Designing an antibody Fv against a cytokinin riboside 5'-monophosphate phosphoribohydrolase

The target was a cytokinin riboside 5'-monophosphate phosphoribohydrolase from Muribaculaceae, possibly a single domain of the full protein. The site lay toward its C-terminus, where helices, a short strand and their connecting loops presented many acidic side chains among small hydrophobic patches.

Target sequence: MMRIAVYCSSRDHLAPQYENAATALGQWIGSHGYTMVYGGVKSGLMHTVAQAAHESGGKLLGVVPARFVERTDPLVDRVINCHDLGDRKTIMMDNADLFVVLPGGLGTIDEWISTLSQLIVNDGDRRSIVVVNIDGIYDHQLAQLEATAHSVFARGKHIDMSIAVDNIEEMNVQLEKVSNDYEK

The binder was an antibody Fv, with a heavy chain (HC) and a light chain (LC) variable domain.

Starting sequences: VH: EVQLVESGGGVVQPGGSLRLSCVASGFTFRRHNMNWVRQAPGKGLEWVAFVIRYLGIKYYAESVRGRFTISRDDSKNTVFLQMDSLRPEDTAIYYCAKLASSLDRGLSTYIFQHWGQGTLVTVSS VL: QSALTQPASVSGSPGQSITISCTGTSSDVGRLEYVSWYRQHPGEAPKAIIFDVSKRPSGISNRFSGSKFGNTASLTISGLQAEDEADYYCAAHDPELGWLFGGGTKVTVL

Folding the sequences together gives this model.
Amino acid sequence: MMRIAVYCSSRDHLAPQYENAATALGQWIGSHGYTMVYGGVKSGLMHTVAQAAHESGGKLLGVVPARFVERTDPLVDRVINCHDLGDRKTIMMDNADLFVVLPGGLGTIDEWISTLSQLIVNDGDRRSIVVVNIDGIYDHQLAQLEATAHSVFARGKHIDMSIAVDNIEEMNVQLEKVSNDYEK
Amino acid sequence: EVQLVESGGGVVQPGGSLRLSCVASGFTFRRHNMNWVRQAPGKGLEWVAFVIRYLGIKYYAESVRGRFTISRDDSKNTVFLQMDSLRPEDTAIYYCAKLASSLDRGLSTYIFQHWGQGTLVTVSS
Amino acid sequence: QSALTQPASVSGSPGQSITISCTGTSSDVGRLEYVSWYRQHPGEAPKAIIFDVSKRPSGISNRFSGSKFGNTASLTISGLQAEDEADYYCAAHDPELGWLFGGGTKVTVL
């Protein structure tokens, strides 16, 4: 049973292309009967992806910091309460087999890079990060990772661990490849 | 099928200029780092220039820095090499090469995965 | 100077195994942990045969294998065949110098 950590915006009223990507991810998770691990908050893309996964047959594990307990998404099947955003990141990583980065801001980027950093230092860790780069919103961050990989500061193959896709079709192809590798 | 087709080579005098083009197909061009690699007649391979995906940050071998400019146009699936102040030692076959990307699972971004057939540049008086 | 040194030539008879070395100038130059190998037949473009020291791209025969010890990477061709006659280049990335290619090794099948 595969567990998918989802990092994304909690902001409401985002453009349709971001909402569509969240919906498509939730549908993919749910149609495979997988568990989605997420921030557990009822707002923005967090709720959109959770709703799609729930409606498609998936299970929801919410990791909710104390300060957000009253915003807990009622759709969650299980809640792990944590102390703060740092603790949340650790718990999400410990409960996931695959990481997916949907559109989001600084908090989402923090989760992505923190995960990447941990994967780099653990030579035997083979988990992947799929980055859903709708409208090129992550182009600058991806370029910075490229530049770092070609600098004196490079440690290992960190650029190979973030699989960037530009649209839903590419996302689904990459998710299916990772899913097939996991179930071998 | 991945294809890389170079063009723009020819004969030019020392101090002259040429612009090479490489048109790509069969893969998502904007997500791949692109390189020029050259090979002088009877000699080995020499990396020339590299342009990364997304923002097009550029890197050059010391031998061409300040004289050559690599660029890319993702809307046309094309990478370019503008060569100025050409010297006889720039005479070579110029290959366009695509690095693998994270989409090519099981490969790393450090591998020259696909190569064109090259275009010949001759710099002679 | 080239940071990657290869022998100029290596020869073998059909069915034998041969090994081509690729030596960096120091453990920090050329980053041999991601070394790749390319085969080039006369008049053709190079083709990747080994990456990340020992991995083969899809479609490459398991007769090709790679290894590394210290500052030296090695390409081994087992069961040598006539079509293996070509030039072989190692390559590595150096954060200060960019991509480095070895000088190339001509493989002759006797």

Numbering runs sequentially along each chain, not by an antibody scheme, and binder residues carry HC or LC. All structures and outcomes here were computed, and none was measured.

In the starting model, HC CDR1 faced target Asp166 and Glu170, and HC CDR2 lay along the target helix from Asp139 to His150. HC CDR3 reached across target Ile159 to Ile163 and on to Asp181, while the LC covered the stretch from His150 to Lys157. Each design made one substitution in the incumbent, the best sequence so far, and was compared with it.

1. LC Y34F removed the hydroxyl from a CDR1 tyrosine that rested against target Gly156 and Lys157. Predicted affinity was essentially unchanged, and the starting sequence remained the incumbent. Phenylalanine lay against the same residues, which suggested that the ring was sufficient for this contact.

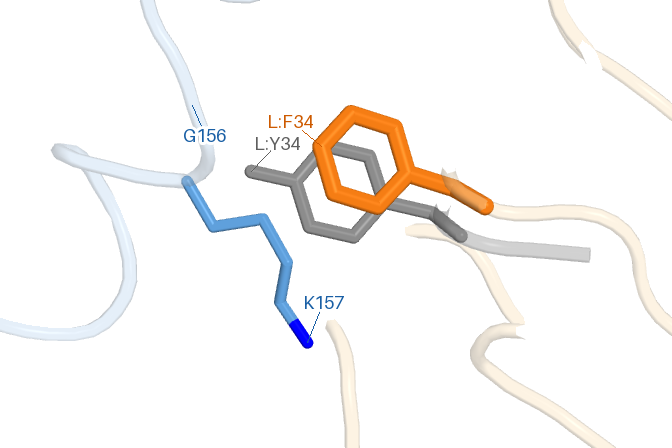
LC Y34F beside target Gly156 and Lys157, with the old side chain gray, the new one orange and target residues blue, as in all the close-ups. In every panel, a dashed line is a polar contact in that particular model; the description keeps to bonds found in a majority of the models.

2. HC Y110Q replaced a CDR3 tyrosine that hydrogen-bonded to the backbone of target Ala149. The design scored level with the incumbent and was not kept. Glutamine only grazed Ala149, so the lost bond apparently contributed little, perhaps because water could satisfy that backbone group equally well.

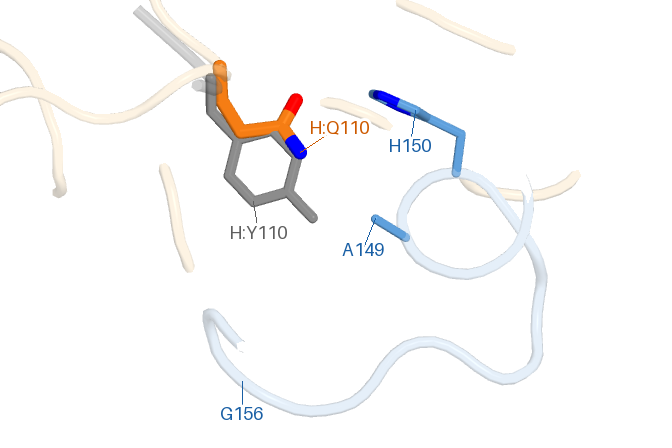
HC Y110Q with target Ala149, His150 and Gly156.

3. LC H93Y changed a CDR3 histidine that packed against target His150. Predicted affinity rose, and this design became the incumbent. Tyrosine preserved the packing and added a hydrogen bond to the His150 backbone, probably because its longer ring carried a polar group within reach of the main chain. Elsewhere, HC Arg105 settled against target Asp181 and gave up a hydrogen bond to target Ser128.

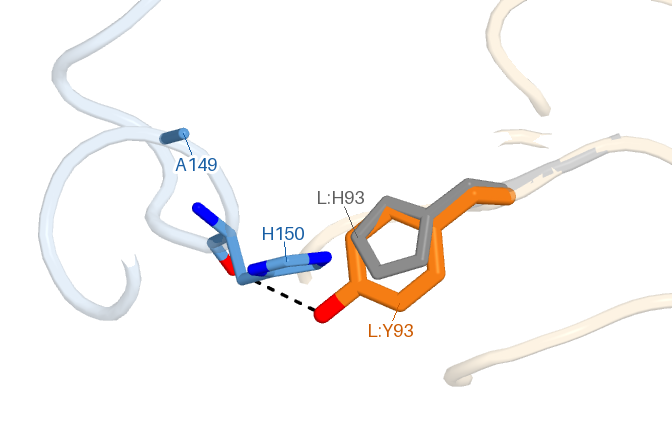
LC H93Y with target Ala149 and His150.

4. HC T109S took the methyl group off a CDR3 threonine that packed on target Ile159 and hydrogen-bonded to Asp160 through its own backbone. Predicted affinity held steady, and threonine stayed. Serine made only glancing contact with either residue. HC Arg105 also lost its salt bridge and packing with target Asp181, while HC Tyr54 gained contact with target Asp139. Either that gain compensated, or the lost contacts were worth little.

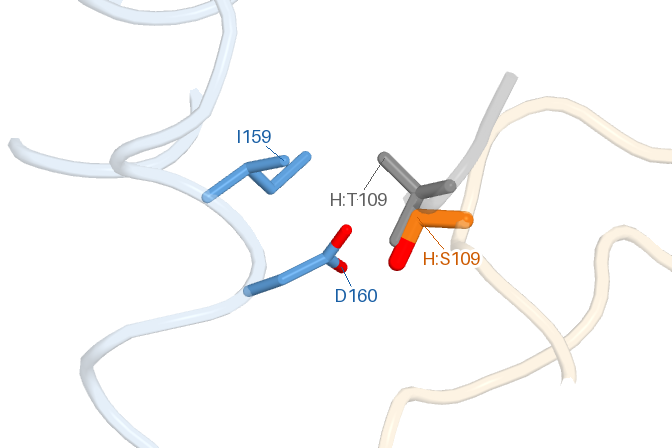
HC T109S with target Ile159 and Asp160.

5. HC L99S put a small polar residue in place of a CDR3 leucine that had no persistent contact with the target. The design was expected to bind about as well as the incumbent and was set aside. Serine made no steady contact either. Packing was lost at HC Ser102, Arg105 and Thr109, hinting that the leucine helped shape the loop, though not enough to alter the result.

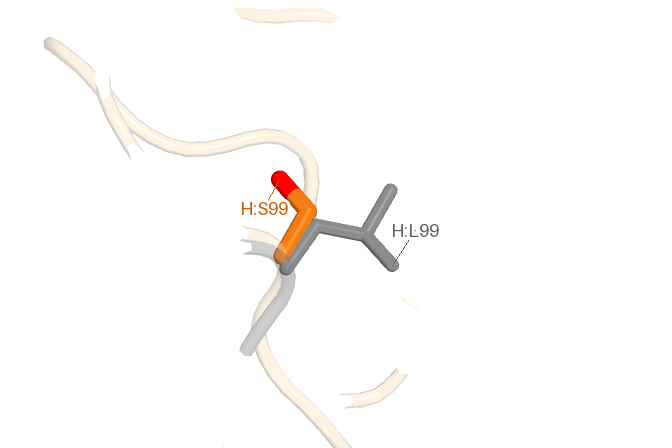
HC L99S, with no target residue near enough to be drawn.

6. LC Y93L exchanged the tyrosine that packed on target His150 and bonded to its backbone for an aliphatic side chain. This design was expected to be a weaker binder, so tyrosine was retained. Leucine still touched His150 but could not make the hydrogen bond, and HC Arg105 no longer packed on target Asp181. Histidine and leucine had both offered packing alone at LC 93, and both ranked behind tyrosine, pointing to the backbone bond as its likely advantage.

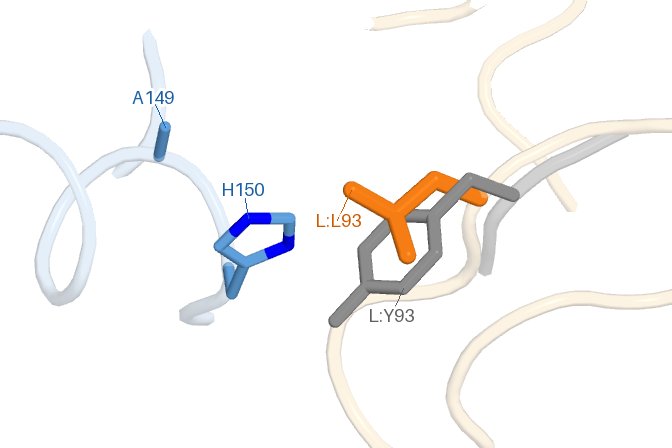
LC Y93L with target Ala149 and His150.

7. HC S102A deleted the hydroxyl of a CDR3 serine lying against target Asp160. The design scored on a par with the incumbent, which stayed in place. Alanine made the same contact, so the hydroxyl seemed dispensable. The packing of HC Arg105 on target Asp181 disappeared again, with no evident cost.

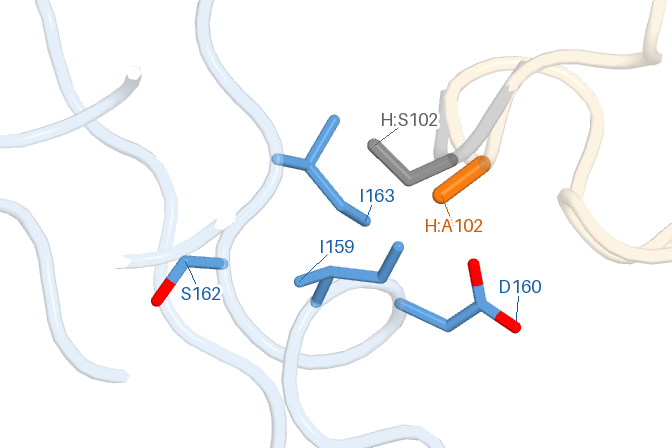
HC S102A with target Ile159, Asp160, Ser162 and Ile163.

8. HC R31H replaced a CDR1 arginine that formed salt bridges with target Asp166 and Glu170. Predicted affinity rose sharply, and the design took over as incumbent, with LC Tyr93 carried along. Histidine packed against Glu170 and hydrogen-bonded to it, while HC Arg105 recovered its bond to target Ser128 and lost its packing on Asp181. A compact ring may have fitted here better than a long, flexible cation, especially with HC Arg30 already pairing with Asp166. The contacts alone did not account for so large a gain.

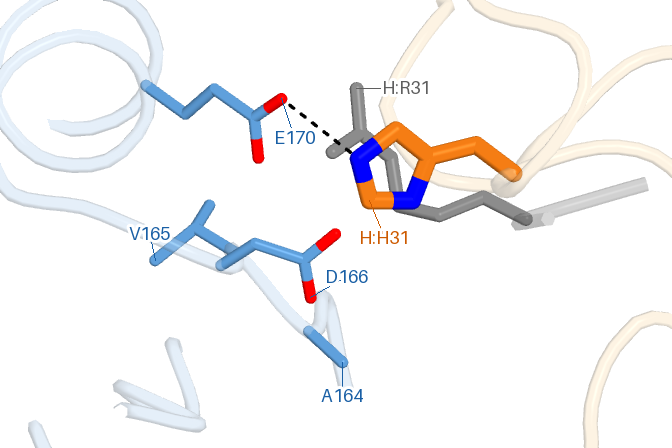
HC R31H with target Ala164, Val165, Asp166 and Glu170.

9. HC Y59L altered a CDR2 tyrosine that lay against target His150. The design scored below the incumbent and was dropped. Leucine had no steady target contact, and CDR3 loosened too: HC Leu103 left target Ile163, and HC Thr109 lost its packing on Ile159 and its backbone bond to Asp160. A new bond from LC Tyr34 to the target Gly156 backbone did not make up the difference. The aromatic ring probably supplied the reach needed to help enclose His150.

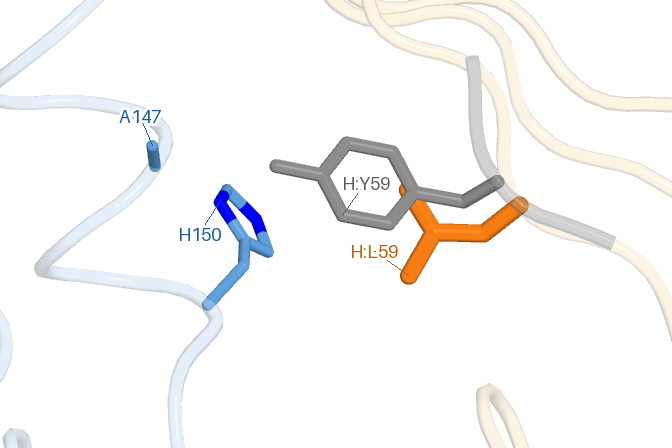
HC Y59L with target Ala147 and His150.

10. HC R30K swapped one cation for another at a CDR1 position where arginine formed salt bridges with target Asp139 and Asp166 and packed on the latter. Predicted affinity fell, and arginine was kept. Lysine held on to Asp166 but not Asp139, and the bond from HC Arg105 to target Ser128 was lost. The broad guanidinium group could apparently span the gap between these carboxylates in a way that a single ammonium group could not.

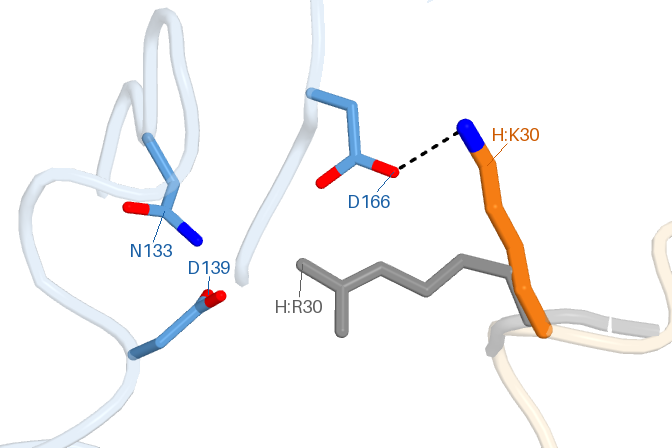
HC R30K with target Asn133, Asp139 and Asp166.

11. HC Y54H introduced a smaller, more polar ring where a CDR2 tyrosine covered target Leu142 and Ala143. The expectation was a weaker binder, and the incumbent stood. Histidine touched the same residues, so the contacts did not readily explain the loss, although an imidazole may shield this hydrophobic patch less well. LC Lys55 also came close to the like charge of target Lys157.

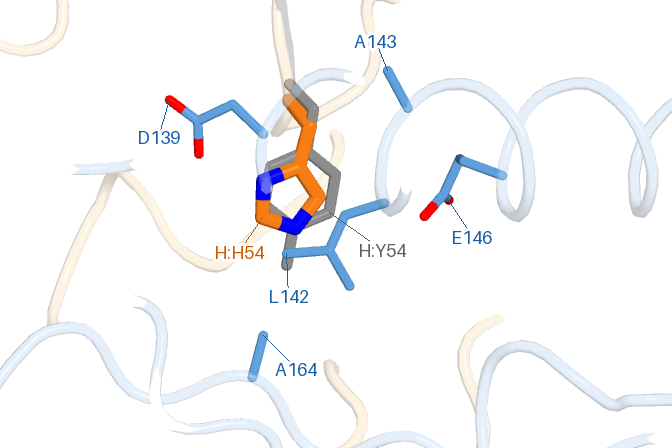
HC Y54H with target Asp139, Leu142, Ala143, Glu146 and Ala164.

12. HC T109R placed a long cation where threonine packed on target Ile159 and bonded to Asp160 through both backbone and side chain. Predicted affinity fell steeply, and the substitution was rejected. Yet arginine looked well connected: it formed salt bridges with target Glu146 and Asp160, bonded to the Ile159 backbone and packed on Ile159 and Asp160. HC Tyr110 also regained its bond to target Ala149. However, the threonine's hydrogen bonds to Asp160 were gone, HC Leu55 left target Asp139, and HC Tyr59 left His150. Since serine had been tolerated here, the likeliest problem was bulk or charge that disturbed the seating of CDR2.

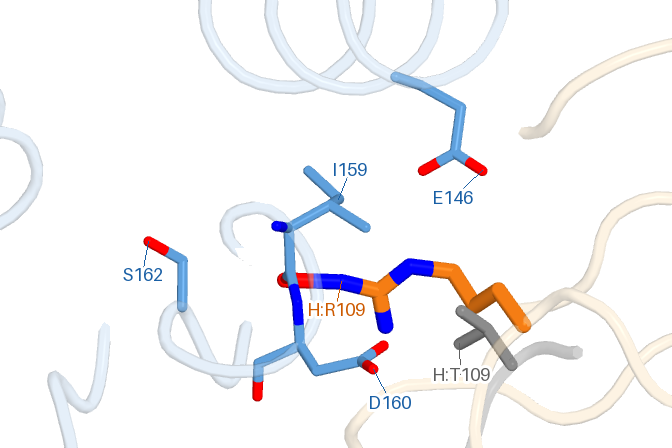
HC T109R with target Glu146, Ile159, Asp160 and Ser162.

13. HC S108R enlarged the neighboring CDR3 serine, which only brushed target Asp160. This design scored below the incumbent, so serine remained. Arginine packed against Asp160 without forming a salt bridge. Meanwhile HC Thr109 lost its side-chain bond to Asp160 and its packing on Ile159, and HC Leu103 lost target Ile163. The larger residue seemed to gain its contact by pushing the rest of the loop out of position.

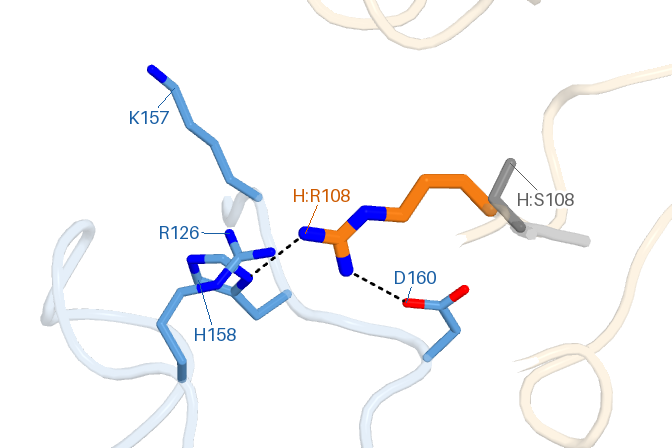
HC S108R with target Arg126, Lys157, His158 and Asp160.

14. HC H31Y substituted a larger ring for the histidine that packed on and hydrogen-bonded to target Glu170. Predicted affinity fell, leaving histidine in place. Tyrosine kept both kinds of contact with Glu170 and added packing and hydrogen bonds at target Asp166, including its backbone, while HC Arg105 lost target Ser128. The richer contacts did not explain the decline. Both arginine and tyrosine had engaged Asp166 and ranked behind histidine, so a longer side chain may have crowded the aspartate used by HC Arg30.

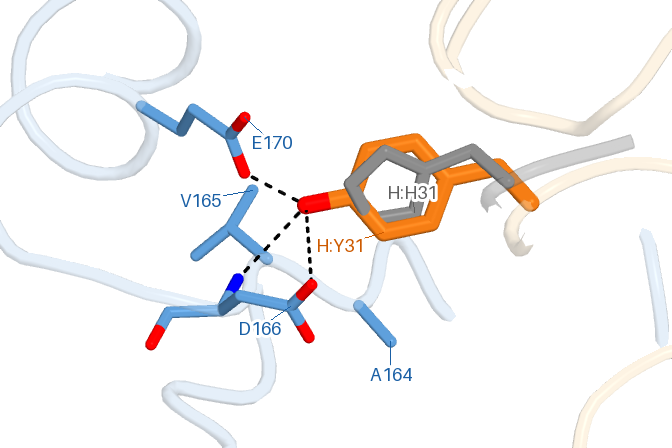
HC H31Y with target Ala164, Val165, Asp166 and Glu170.

15. HC I52T made a CDR2 isoleucine, packed against target Glu146, smaller and more polar. The design was expected to be a stronger binder and became the incumbent. Threonine scarcely reached Glu146, and HC Thr109 lost its packing on target Ile159, so no new contact accounted for the gain. One possibility was that removing hydrophobic bulk beside the carboxylate left it better placed for its polar partners, HC Asn33 and Arg53.

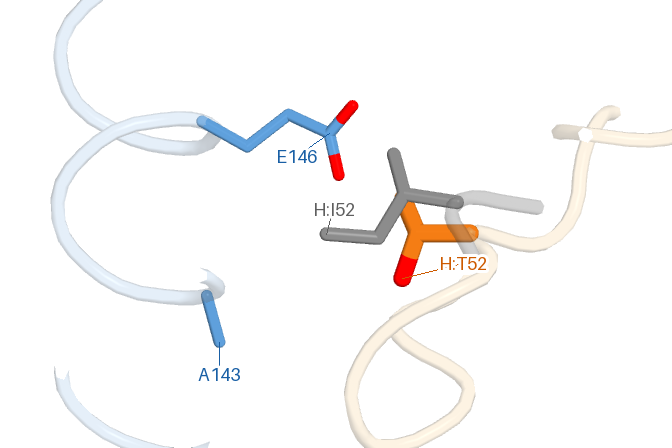
HC I52T with target Ala143 and Glu146.

16. HC S102T added a methyl group to the serine resting on target Asp160. Predicted affinity showed no clear change, and the incumbent was retained. Threonine touched target Ile163 as well as Asp160, but HC Leu103 lost its own contact with Ile163, plausibly an even trade. Serine, alanine and threonine thus appeared interchangeable here.

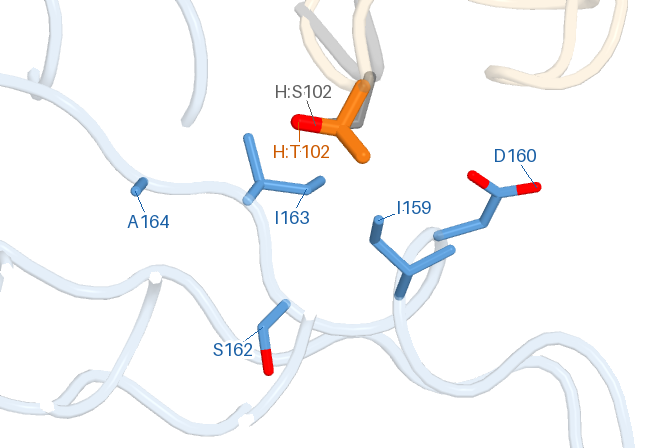
HC S102T with target Ile159, Asp160, Ser162, Ile163 and Ala164.

The best overall was design 15, which combined LC H93Y with HC R31H/I52T. It scored far above the starting sequence, and its interface was predicted with confidence.

Final sequences: VH: EVQLVESGGGVVQPGGSLRLSCVASGFTFRHHNMNWVRQAPGKGLEWVAFVTRYLGIKYYAESVRGRFTISRDDSKNTVFLQMDSLRPEDTAIYYCAKLASSLDRGLSTYIFQHWGQGTLVTVSS VL: QSALTQPASVSGSPGQSITISCTGTSSDVGRLEYVSWYRQHPGEAPKAIIFDVSKRPSGISNRFSGSKFGNTASLTISGLQAEDEADYYCAAYDPELGWLFGGGTKVTVL

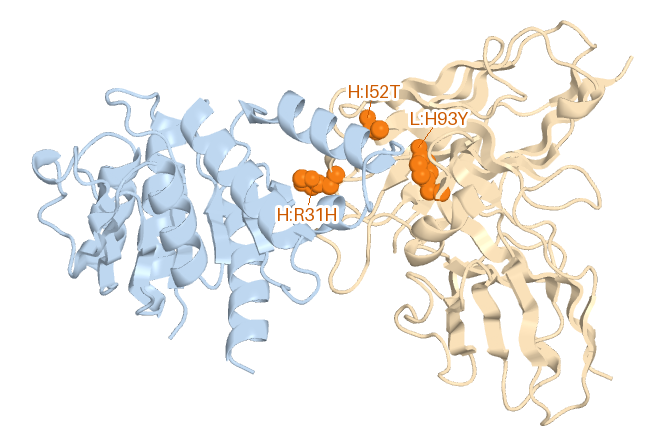
The whole final complex, with the target pale blue, the binder pale orange and the side chains that differ from the start as orange spheres.

Taken together, the predictions favored an aromatic enclosure for target His150, formed by HC Phe50, HC Tyr59 and LC Tyr93, with the last also bonding to its backbone. On the acidic patch they favored arginine at HC 30, spanning target Asp139 and Asp166, beside a compact histidine at HC 31 for Glu170. Along the helix, tyrosine was preferred at HC 54 over target Leu142 and Ala143, and the smaller, polar threonine at HC 52 beside Glu146. Near target Asp160, small residues suited HC 102, 108 and 109.

The final model also paired HC Arg53 with target Glu146, HC Arg105 with Asp181 and LC Asp52 with Lys157. HC Leu103 lay against target Ile163 and Gln174, and LC Arg31 bonded to the backbone of Ala149, Ser151 and Ala154. None of these positions was varied, so their individual worth remained unknown. HC 99, HC 110 and LC 34 tolerated the substitutions tried.

The predictions argued against leucine in place of the tyrosines around His150, lysine at HC 30, histidine at HC 54 and longer side chains at HC 31. They also disfavored arginine at HC 108 and, most strongly, at HC 109. Acidic as this surface was, a side chain that fitted without displacing its neighbors tended to do better in the models than one that simply added positive charge or contacts.